# Substitutions in a nanobody against a DUF433 protein

The target is a DUF433 domain-containing protein from Bacteroidota.

Target sequence: MKSVILIQVMSNQLLTISPEVLGGTPVFFNTRVPVKNLFDYLKGGDSLKDFLTDFPSVSKEQALKVLSLAENILTINPANEAAA

Starting nanobody, numbered sequentially along the chain: QVQLQESGGGLVQAGGSLRLSCAASGYTSGIFATGWYRQAPGKEREFVAAILFPGSTKYADSVKGRFTISRDNAKNTVYLQMNSLKPEDTAVYYCAALDIGDGIYIYWGQGTQVTVSS

Predicted starting complex, target first:
Amino acid sequence: MKSVILIQVMSNQLLTISPEVLGGTPVFFNTRVPVKNLFDYLKGGDSLKDFLTDFPSVSKEQALKVLSLAENILTINPANEAAA
Amino acid sequence: QVQLQESGGGLVQAGGSLRLSCAASGYTSGIFATGWYRQAPGKEREFVAAILFPGSTKYADSVKGRFTISRDNAKNTVYLQMNSLKPEDTAVYYCAALDIGDGIYIYWGQGTQVTVSS
Repeated sequence: MKSVILIQVMSNQLLTISPEVLGGTPVFFNTRVPVKNLFDYLKGGDSLKDFLTDFPSVSKEQALKVLSLAENILTINPANEAAA
Repeated sequence: QVQLQESGGGLVQAGGSLRLSCAASGYTSGIFATGWYRQAPGKEREFVAAILFPGSTKYADSVKGRFTISRDNAKNTVYLQMNSLKPEDTAVYYCAALDIGDGIYIYWGQGTQVTVSS
């Protein structure tokens, strides 16, 4: 079973999902840097600092908020997931 | 696509233990976090525990100290060790995975029944 999360937080200048940017891949707001790149760095054993050095258009605040969003998505009651 | 399959549920007496497993298959490289949820009859599904990459964990207050979530990356499997079980823990337990790739998705397993008898 698969659920698609539409995150209203994207309209709050955190993420962009647009067909015109990397085919709709989620990117950090005002960048062309995929959100997935942050998670790949962390899964590969690199630090948040390493990521920010390699992708300087992404601010530390943006990266930390995306990490917090990922944590909060899993703590949200499934009945309320449509607007997380 | 990611497929999740829960196992390890069953009937256990109060005070007993069970270990649930959530095995992920398919395209699993985008999974960043996996969690457990439970739903008792007539109640809403509630959060139980989650493990995020690189290893941080989070628990509902009602299970803290009794349940432990862990991950075996080689097997693409997340475990929920449930100790000191109470009748109130009776529910269908679901695993869910947060996948971040060309979109942001949650995948759900089909659930496994846990019944704790007094």

All structures and binding changes here are computed predictions, not lab measurements.

## Trial 1: G30→S and Y105→R

Problem: What are G30→S in CDR1 and Y105→R in CDR3 predicted to do to binding?

Solution: Impair it. In the starting nanobody, G30 grazes target K43 and Y105 rests against target K2 and V4. The variant has no reliable placement, and this trial alone cannot separate the substitutions.

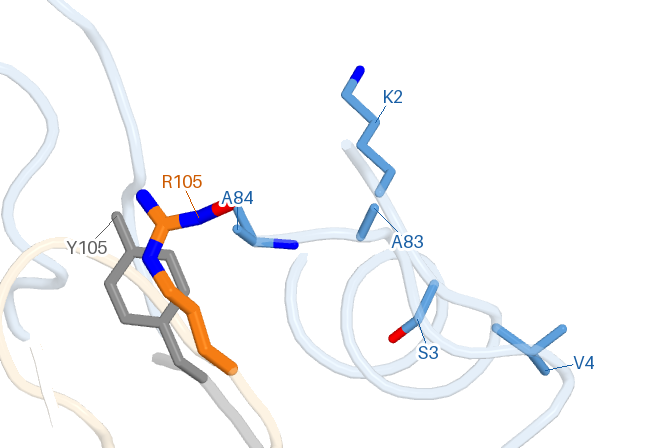
Y105→R near target K2, S3 and V4, with the old side chain gray, the new one orange and target residues blue. In every panel, a dashed line is a polar contact in that particular model; the description keeps to bonds found in a majority of the models.

## Trial 2: Y105→R

Problem: Would Y105→R alone be expected to raise or lower binding?

Solution: Lower it, most likely, again without a dependable pose. Arginine removes the aromatic ring and brings positive charge near target K2, either of which could hurt. The starting design remains the parent sequence.

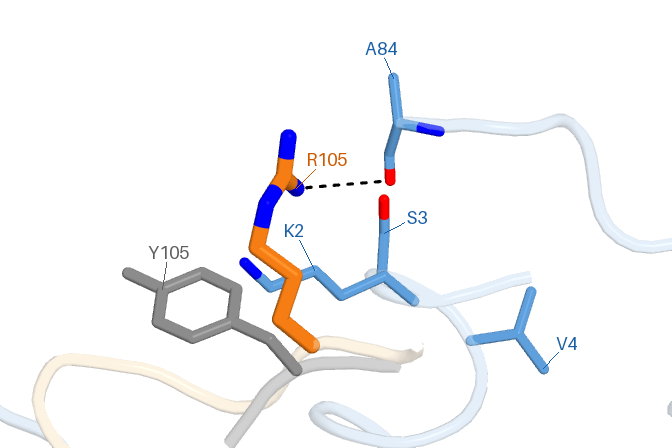
Y105→R beside target K2, S3 and V4.

## Trial 3: F32→W

Problem: The F32→W variant and the parent sequence are predicted to bind about equally. True or false?

Solution: False; predicted binding is far better. In CDR1, F32 contacts target F39 and A70. Tryptophan keeps F39 and trades A70 for L42 and K43, while binder I104 gains target I5. The larger ring probably covers this greasy helical surface more fully. F32→W is carried forward.

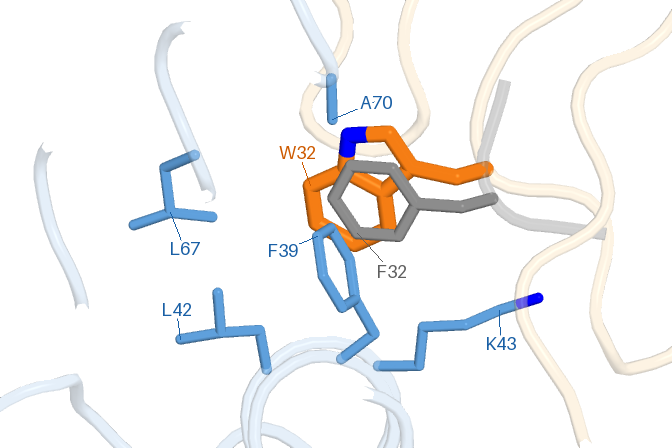
F32→W among target F39, L42, K43 and A70.

## Trial 4: S29→F and I106→L

Problem: How do S29→F and I106→L affect predicted binding?

Solution: They impair it severely. The parent's S29, in CDR1, hydrogen-bonds through its backbone to target K43. I106, in CDR3, pairs backbones with target S3 and leans on I5. The variant yields no trustworthy pose to show what gives way, and both substitutions are dropped.

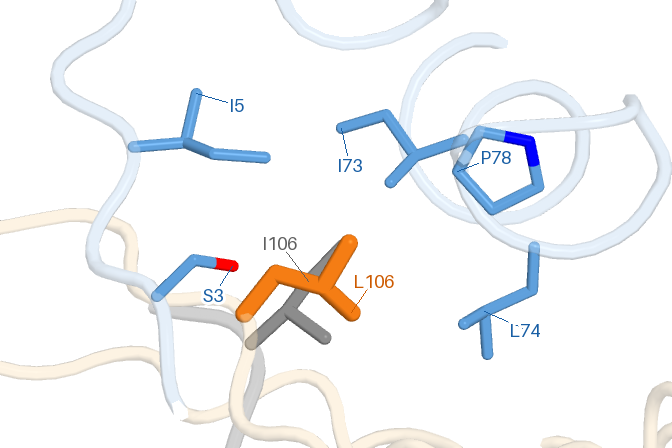
I106→L near target S3, I5 and I73.

## Trial 5: A33→G and D99→S

Problem: Should we expect A33→G with D99→S to raise or lower binding?

Solution: Raise it, most likely. Losing its methyl group leaves CDR1 position 33 only skimming target L74, while CDR3 position 99 has no lasting contact before or after.

Elsewhere, binder W32 gains target L67, L52 gains L74, and F53 gains L42. Binder Y37 stops nestling against target L74, Y105 leaves K2, and I106 loses its backbone pairing with S3. The nanobody seems to reseat itself, though neither substitution can take sole credit. Both join the parent sequence.

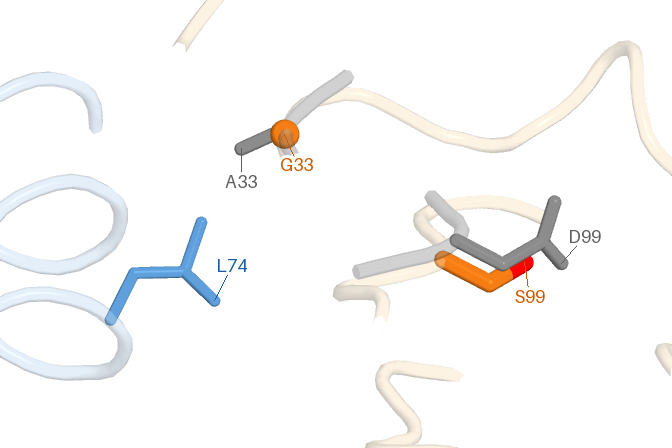
A33→G and D99→S, shown with target L74.

## Trial 6: I106→L

Problem: I106→L leaves predicted binding about the same. True or false?

Solution: True. Both side chains lie against target I73, as might be expected of hydrophobic isomers. The parent sequence keeps I106.

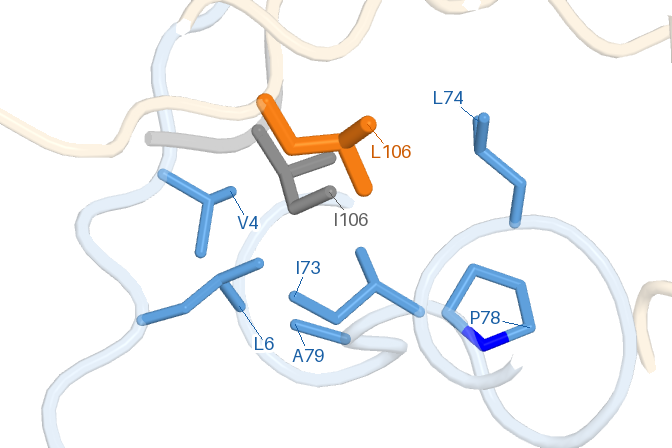
I106→L near target V4, L6 and I73.

## Trial 7: G33→R and A96→T

Problem: What is the computed effect of G33→R with A96→T?

Solution: Binding is predicted to fall sharply, with no credible pose. G33 and A96, at the base of CDR3, both sit just within reach of target L74. Larger, more polar side chains may crowd that leucine. Neither is kept.

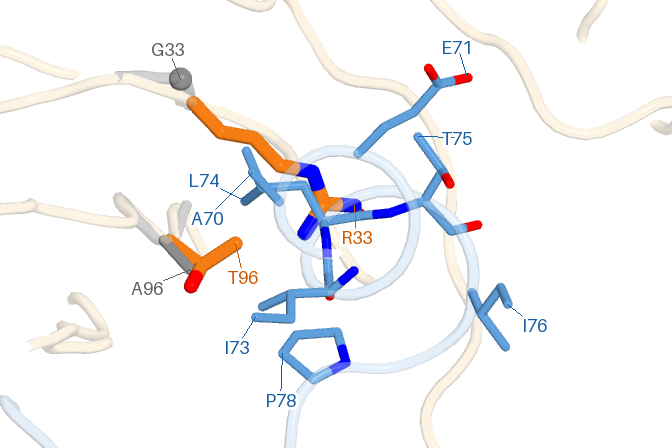
G33→R and A96→T around target L74, overlaid on the parent's pose.

## Trial 8: G30→S, L52→Q and G103→L

Problem: Would G30→S, L52→Q and G103→L be expected to raise or lower binding?

Solution: Lower it, most likely. Like glycine, S30 only grazes target K43. In CDR2, Q52 keeps leucine's contact with target E71 but gives up L74. In CDR3, L103 brushes target G24 as well as P26, and binder W32 loses target L67. Lost hydrophobic contact might matter, but the cause is unresolved. The parent sequence stands.

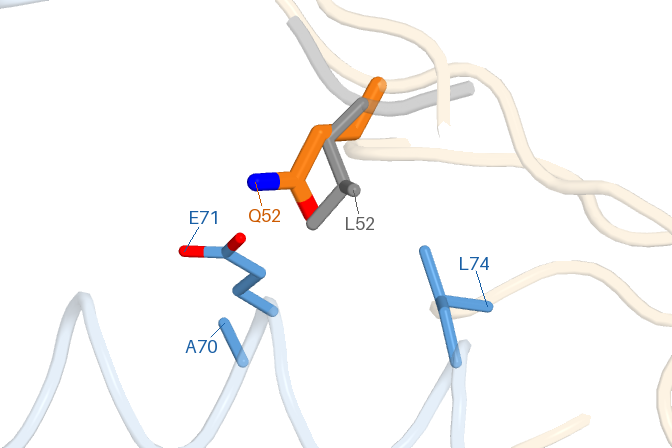
L52→Q beside target A70, E71 and L74.

## Trial 9: S29→F

Problem: The S29→F variant should bind about as well as the parent sequence. True or false?

Solution: True, by prediction. The backbone hydrogen bond to target K43 survives, the ring meets target D40, and binder I100 picks up target K36. An aromatic ring against an aspartate probably offers little, so S29 stays.

Both substitutions from trial 4 are thus neutral singly in this newer parent. Their earlier loss may reflect the combination or the older background.

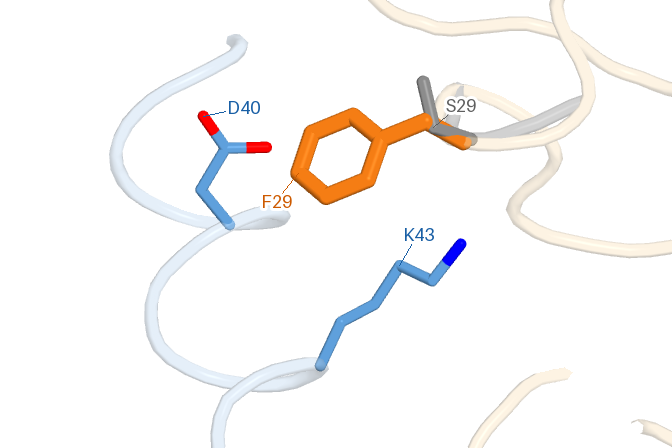
S29→F beside target D40 and K43.

## Trial 10: I31→R

Problem: What does I31→R do to predicted binding?

Solution: It impairs it greatly. The backbone of I31, in CDR1, hydrogen-bonds to target K43, whereas the variant cannot be placed reliably. Positive charge may be unwelcome near target K36 and K43. I31 stays.

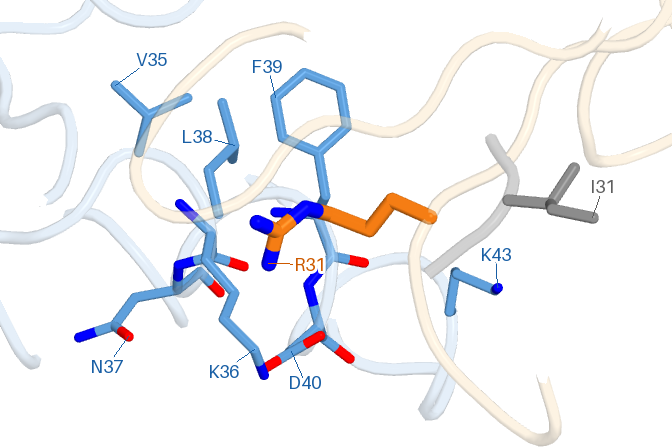
I31→R near target K36, F39, D40 and K43, overlaid on the parent's pose.

## Trial 11: G30→S, L52→Q and I106→L

Problem: Is binding expected to rise or fall with G30→S, L52→Q and I106→L?

Solution: Rise, most likely. S30 still grazes target K43, and Q52 again keeps target E71 while releasing L74. L106 holds target I73, adds L6 and forms a backbone-to-backbone hydrogen bond with V4.

Better anchoring of the target's N-terminal segment could explain the gain, but I106→L alone was neutral, so credit belongs to the combination. Trial 8's loss also cannot be pinned simply on G30→S and L52→Q. All three substitutions are carried forward.

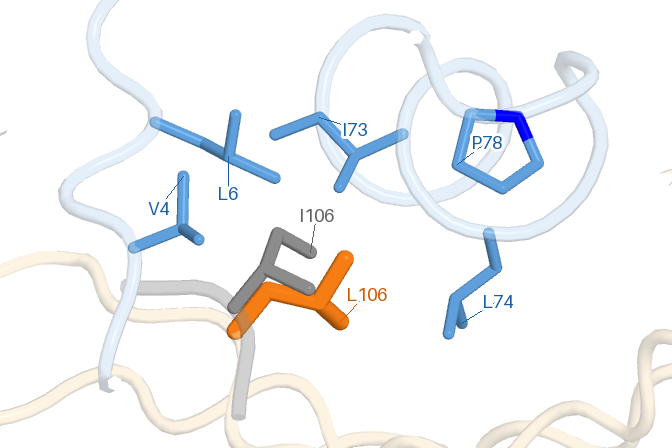
I106→L among target V4, L6 and I73.

## Trial 12: G33→A and Q52→F

Problem: G33→A with Q52→F leaves predicted binding about unchanged. True or false?

Solution: False; the variant is predicted to bind worse. A33 regains firm contact with target L74, and F52 meets target E71 as glutamine did. Binder A50 gains target L74 and Y105 gains K2, but F53 loses L42 and L106 loses I73. The added bulk may partly undo trial 5's reseating. Neither substitution is kept.

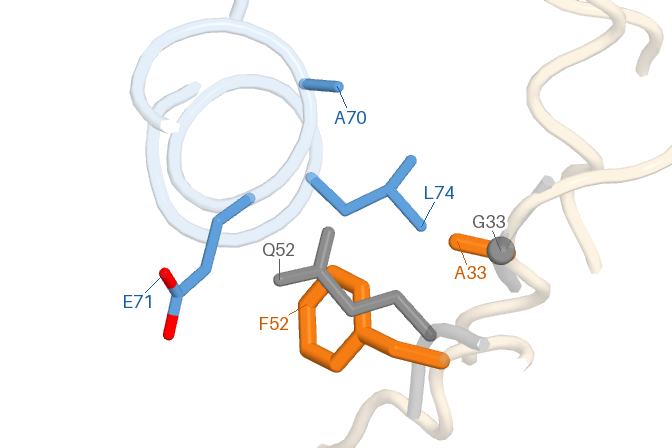
Q52→F and G33→A near target A70, E71 and L74.

## Trial 13: I31→K, L98→G and G101→N

Problem: How do I31→K, L98→G and G101→N change predicted binding?

Solution: They weaken it drastically, leaving no dependable pose. The parent's I31 lightly touches target K43. In CDR3, L98 nestles against target A70, I73 and L74, while G101 skims T25 and K36. Removing the leucine side chain and again making position 31 positive are both plausible causes. The parent sequence stands.

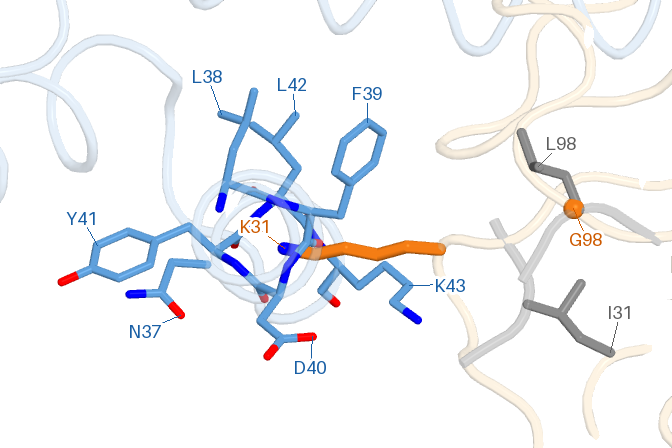
I31→K and L98→G, shown with target F39, D40 and K43 and overlaid on the parent's pose.

## Trial 14: A96→W

Problem: Would A96→W be expected to raise or lower binding?

Solution: Lower it, most likely by a lot. A96 only just reaches target L74, but tryptophan gives no credible complex. As trial 7 also suggests, there may be little spare room here. A96 stays.

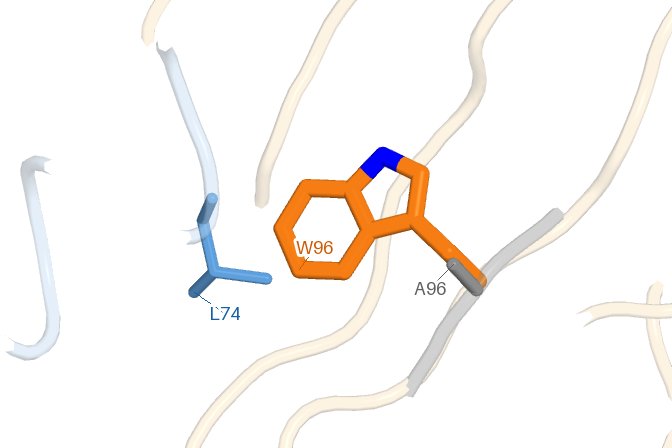
A96→W beside target L74, overlaid on the parent's pose.

## Trial 15: G101→D

Problem: The G101→D variant and the parent sequence have similar predicted binding. True or false?

Solution: True. Aspartate skims target T25 and K36 just as glycine does, with no salt bridge to the lysine. Framework F47 loses its backbone hydrogen bond to target N77 at no evident cost. G101 stays.

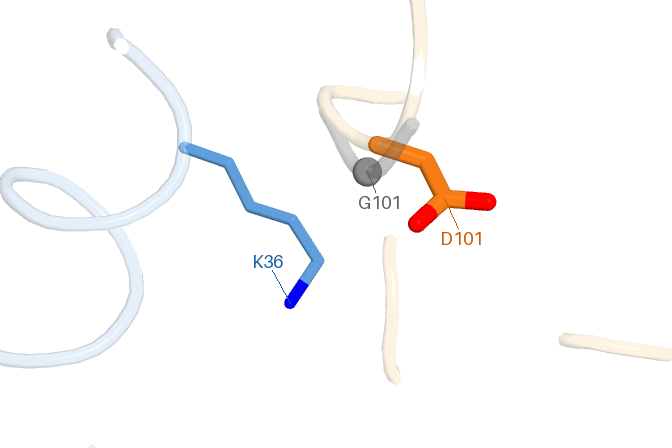
G101→D near target K36.

## Trial 16: T34→R and L98→Y

Problem: What do T34→R and L98→Y mean for predicted binding?

Solution: A steep drop, with no reliable placement. T34, in CDR1, grazes target L74, beside the patch that binder L98 covers. A long charged side chain or a bulky phenol could each disturb that hydrophobic fit. Both are discarded.

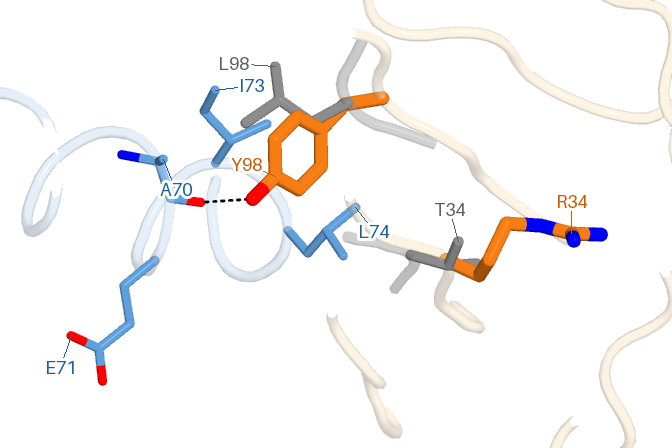
L98→Y and T34→R near target A70, I73 and L74.

## Trial 17: L98→R, G101→S and Y105→G

Problem: Should L98→R, G101→S and Y105→G raise or lower predicted binding?

Solution: Lower it, and greatly; the pose becomes uncertain. R98 would put charge against target A70, I73 and L74, and G105 removes the ring now resting on target I5. These seem likelier causes than serine at the lightly engaged position 101, though none is isolated. The parent sequence stands.

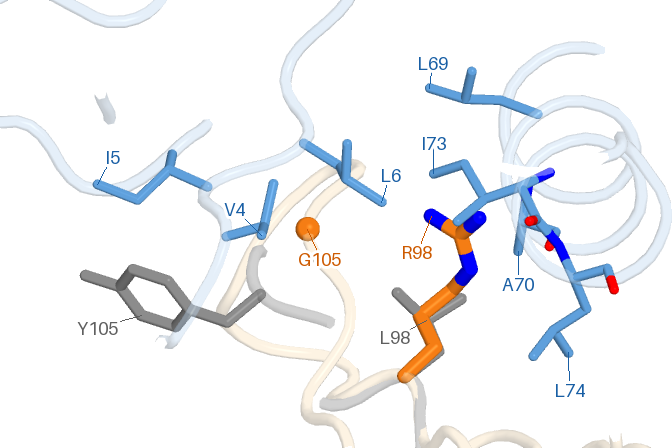
L98→R and Y105→G near target I5, A70, I73 and L74, overlaid on the parent's pose.

## Trial 18: I100→S and Y107→G

Problem: I100→S with Y107→G makes little difference to predicted binding. True or false?

Solution: False; predicted binding is far worse, with no convincing pose. In the parent's CDR3, I100 lies against target F39 and Y107 against target S3. Shrinking both probably strips useful contact surface, in unknown shares. Neither is kept.

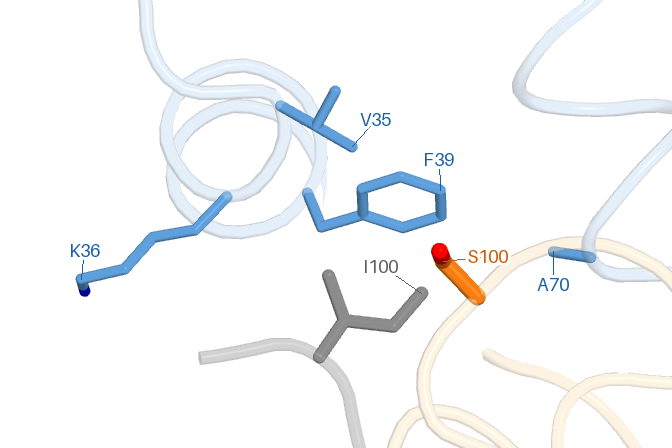
I100→S near target K36 and F39, overlaid on the parent's pose.

## The final design

The best design comes from trial 11 and carries G30→S, F32→W, A33→G, L52→Q, D99→S and I106→L. It is predicted to bind far better than the start, with moderate confidence in the modelled interface.

Final sequence: QVQLQESGGGLVQAGGSLRLSCAASGYTSSIWGTGWYRQAPGKEREFVAAIQFPGSTKYADSVKGRFTISRDNAKNTVYLQMNSLKPEDTAVYYCAALSIGDGIYLYWGQGTQVTVSS

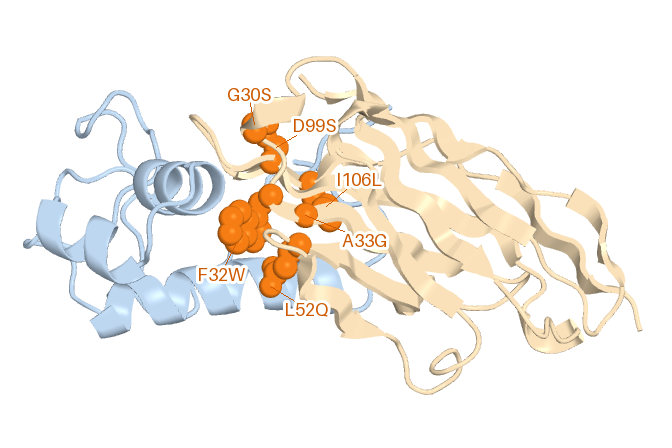
The whole final complex, with the target pale blue, the binder pale orange and side chains that differ from the start as orange spheres.

## What this target wants

The predictions favor hydrophobic cover for the target's helices. Target F39, L42 and K43 suit a large aromatic at binder position 32, the only substitution to help on its own, flanked by F53 and I100. Target A70, I73 and L74 appear to suit leucine at binder position 98: every variant replacing it fares far worse, though always alongside other substitutions.

Along the target's N-terminal segment, the favored design uses tyrosines at 105 and 107, plus L106 with its backbone bond to target V4. Framework Y37, R45, F47 and W108 cover target L74, T75 and P78, while binder K58 forms a salt bridge with target E71. These framework positions are untested.

The predictions argue against arginine at binder positions 31 and 105, bulk at 33 and 96 beside target L74, and shrinking CDR3's large contact residues. Positions 29 and 101 look more forgiving, but changing either alone brings no predicted gain.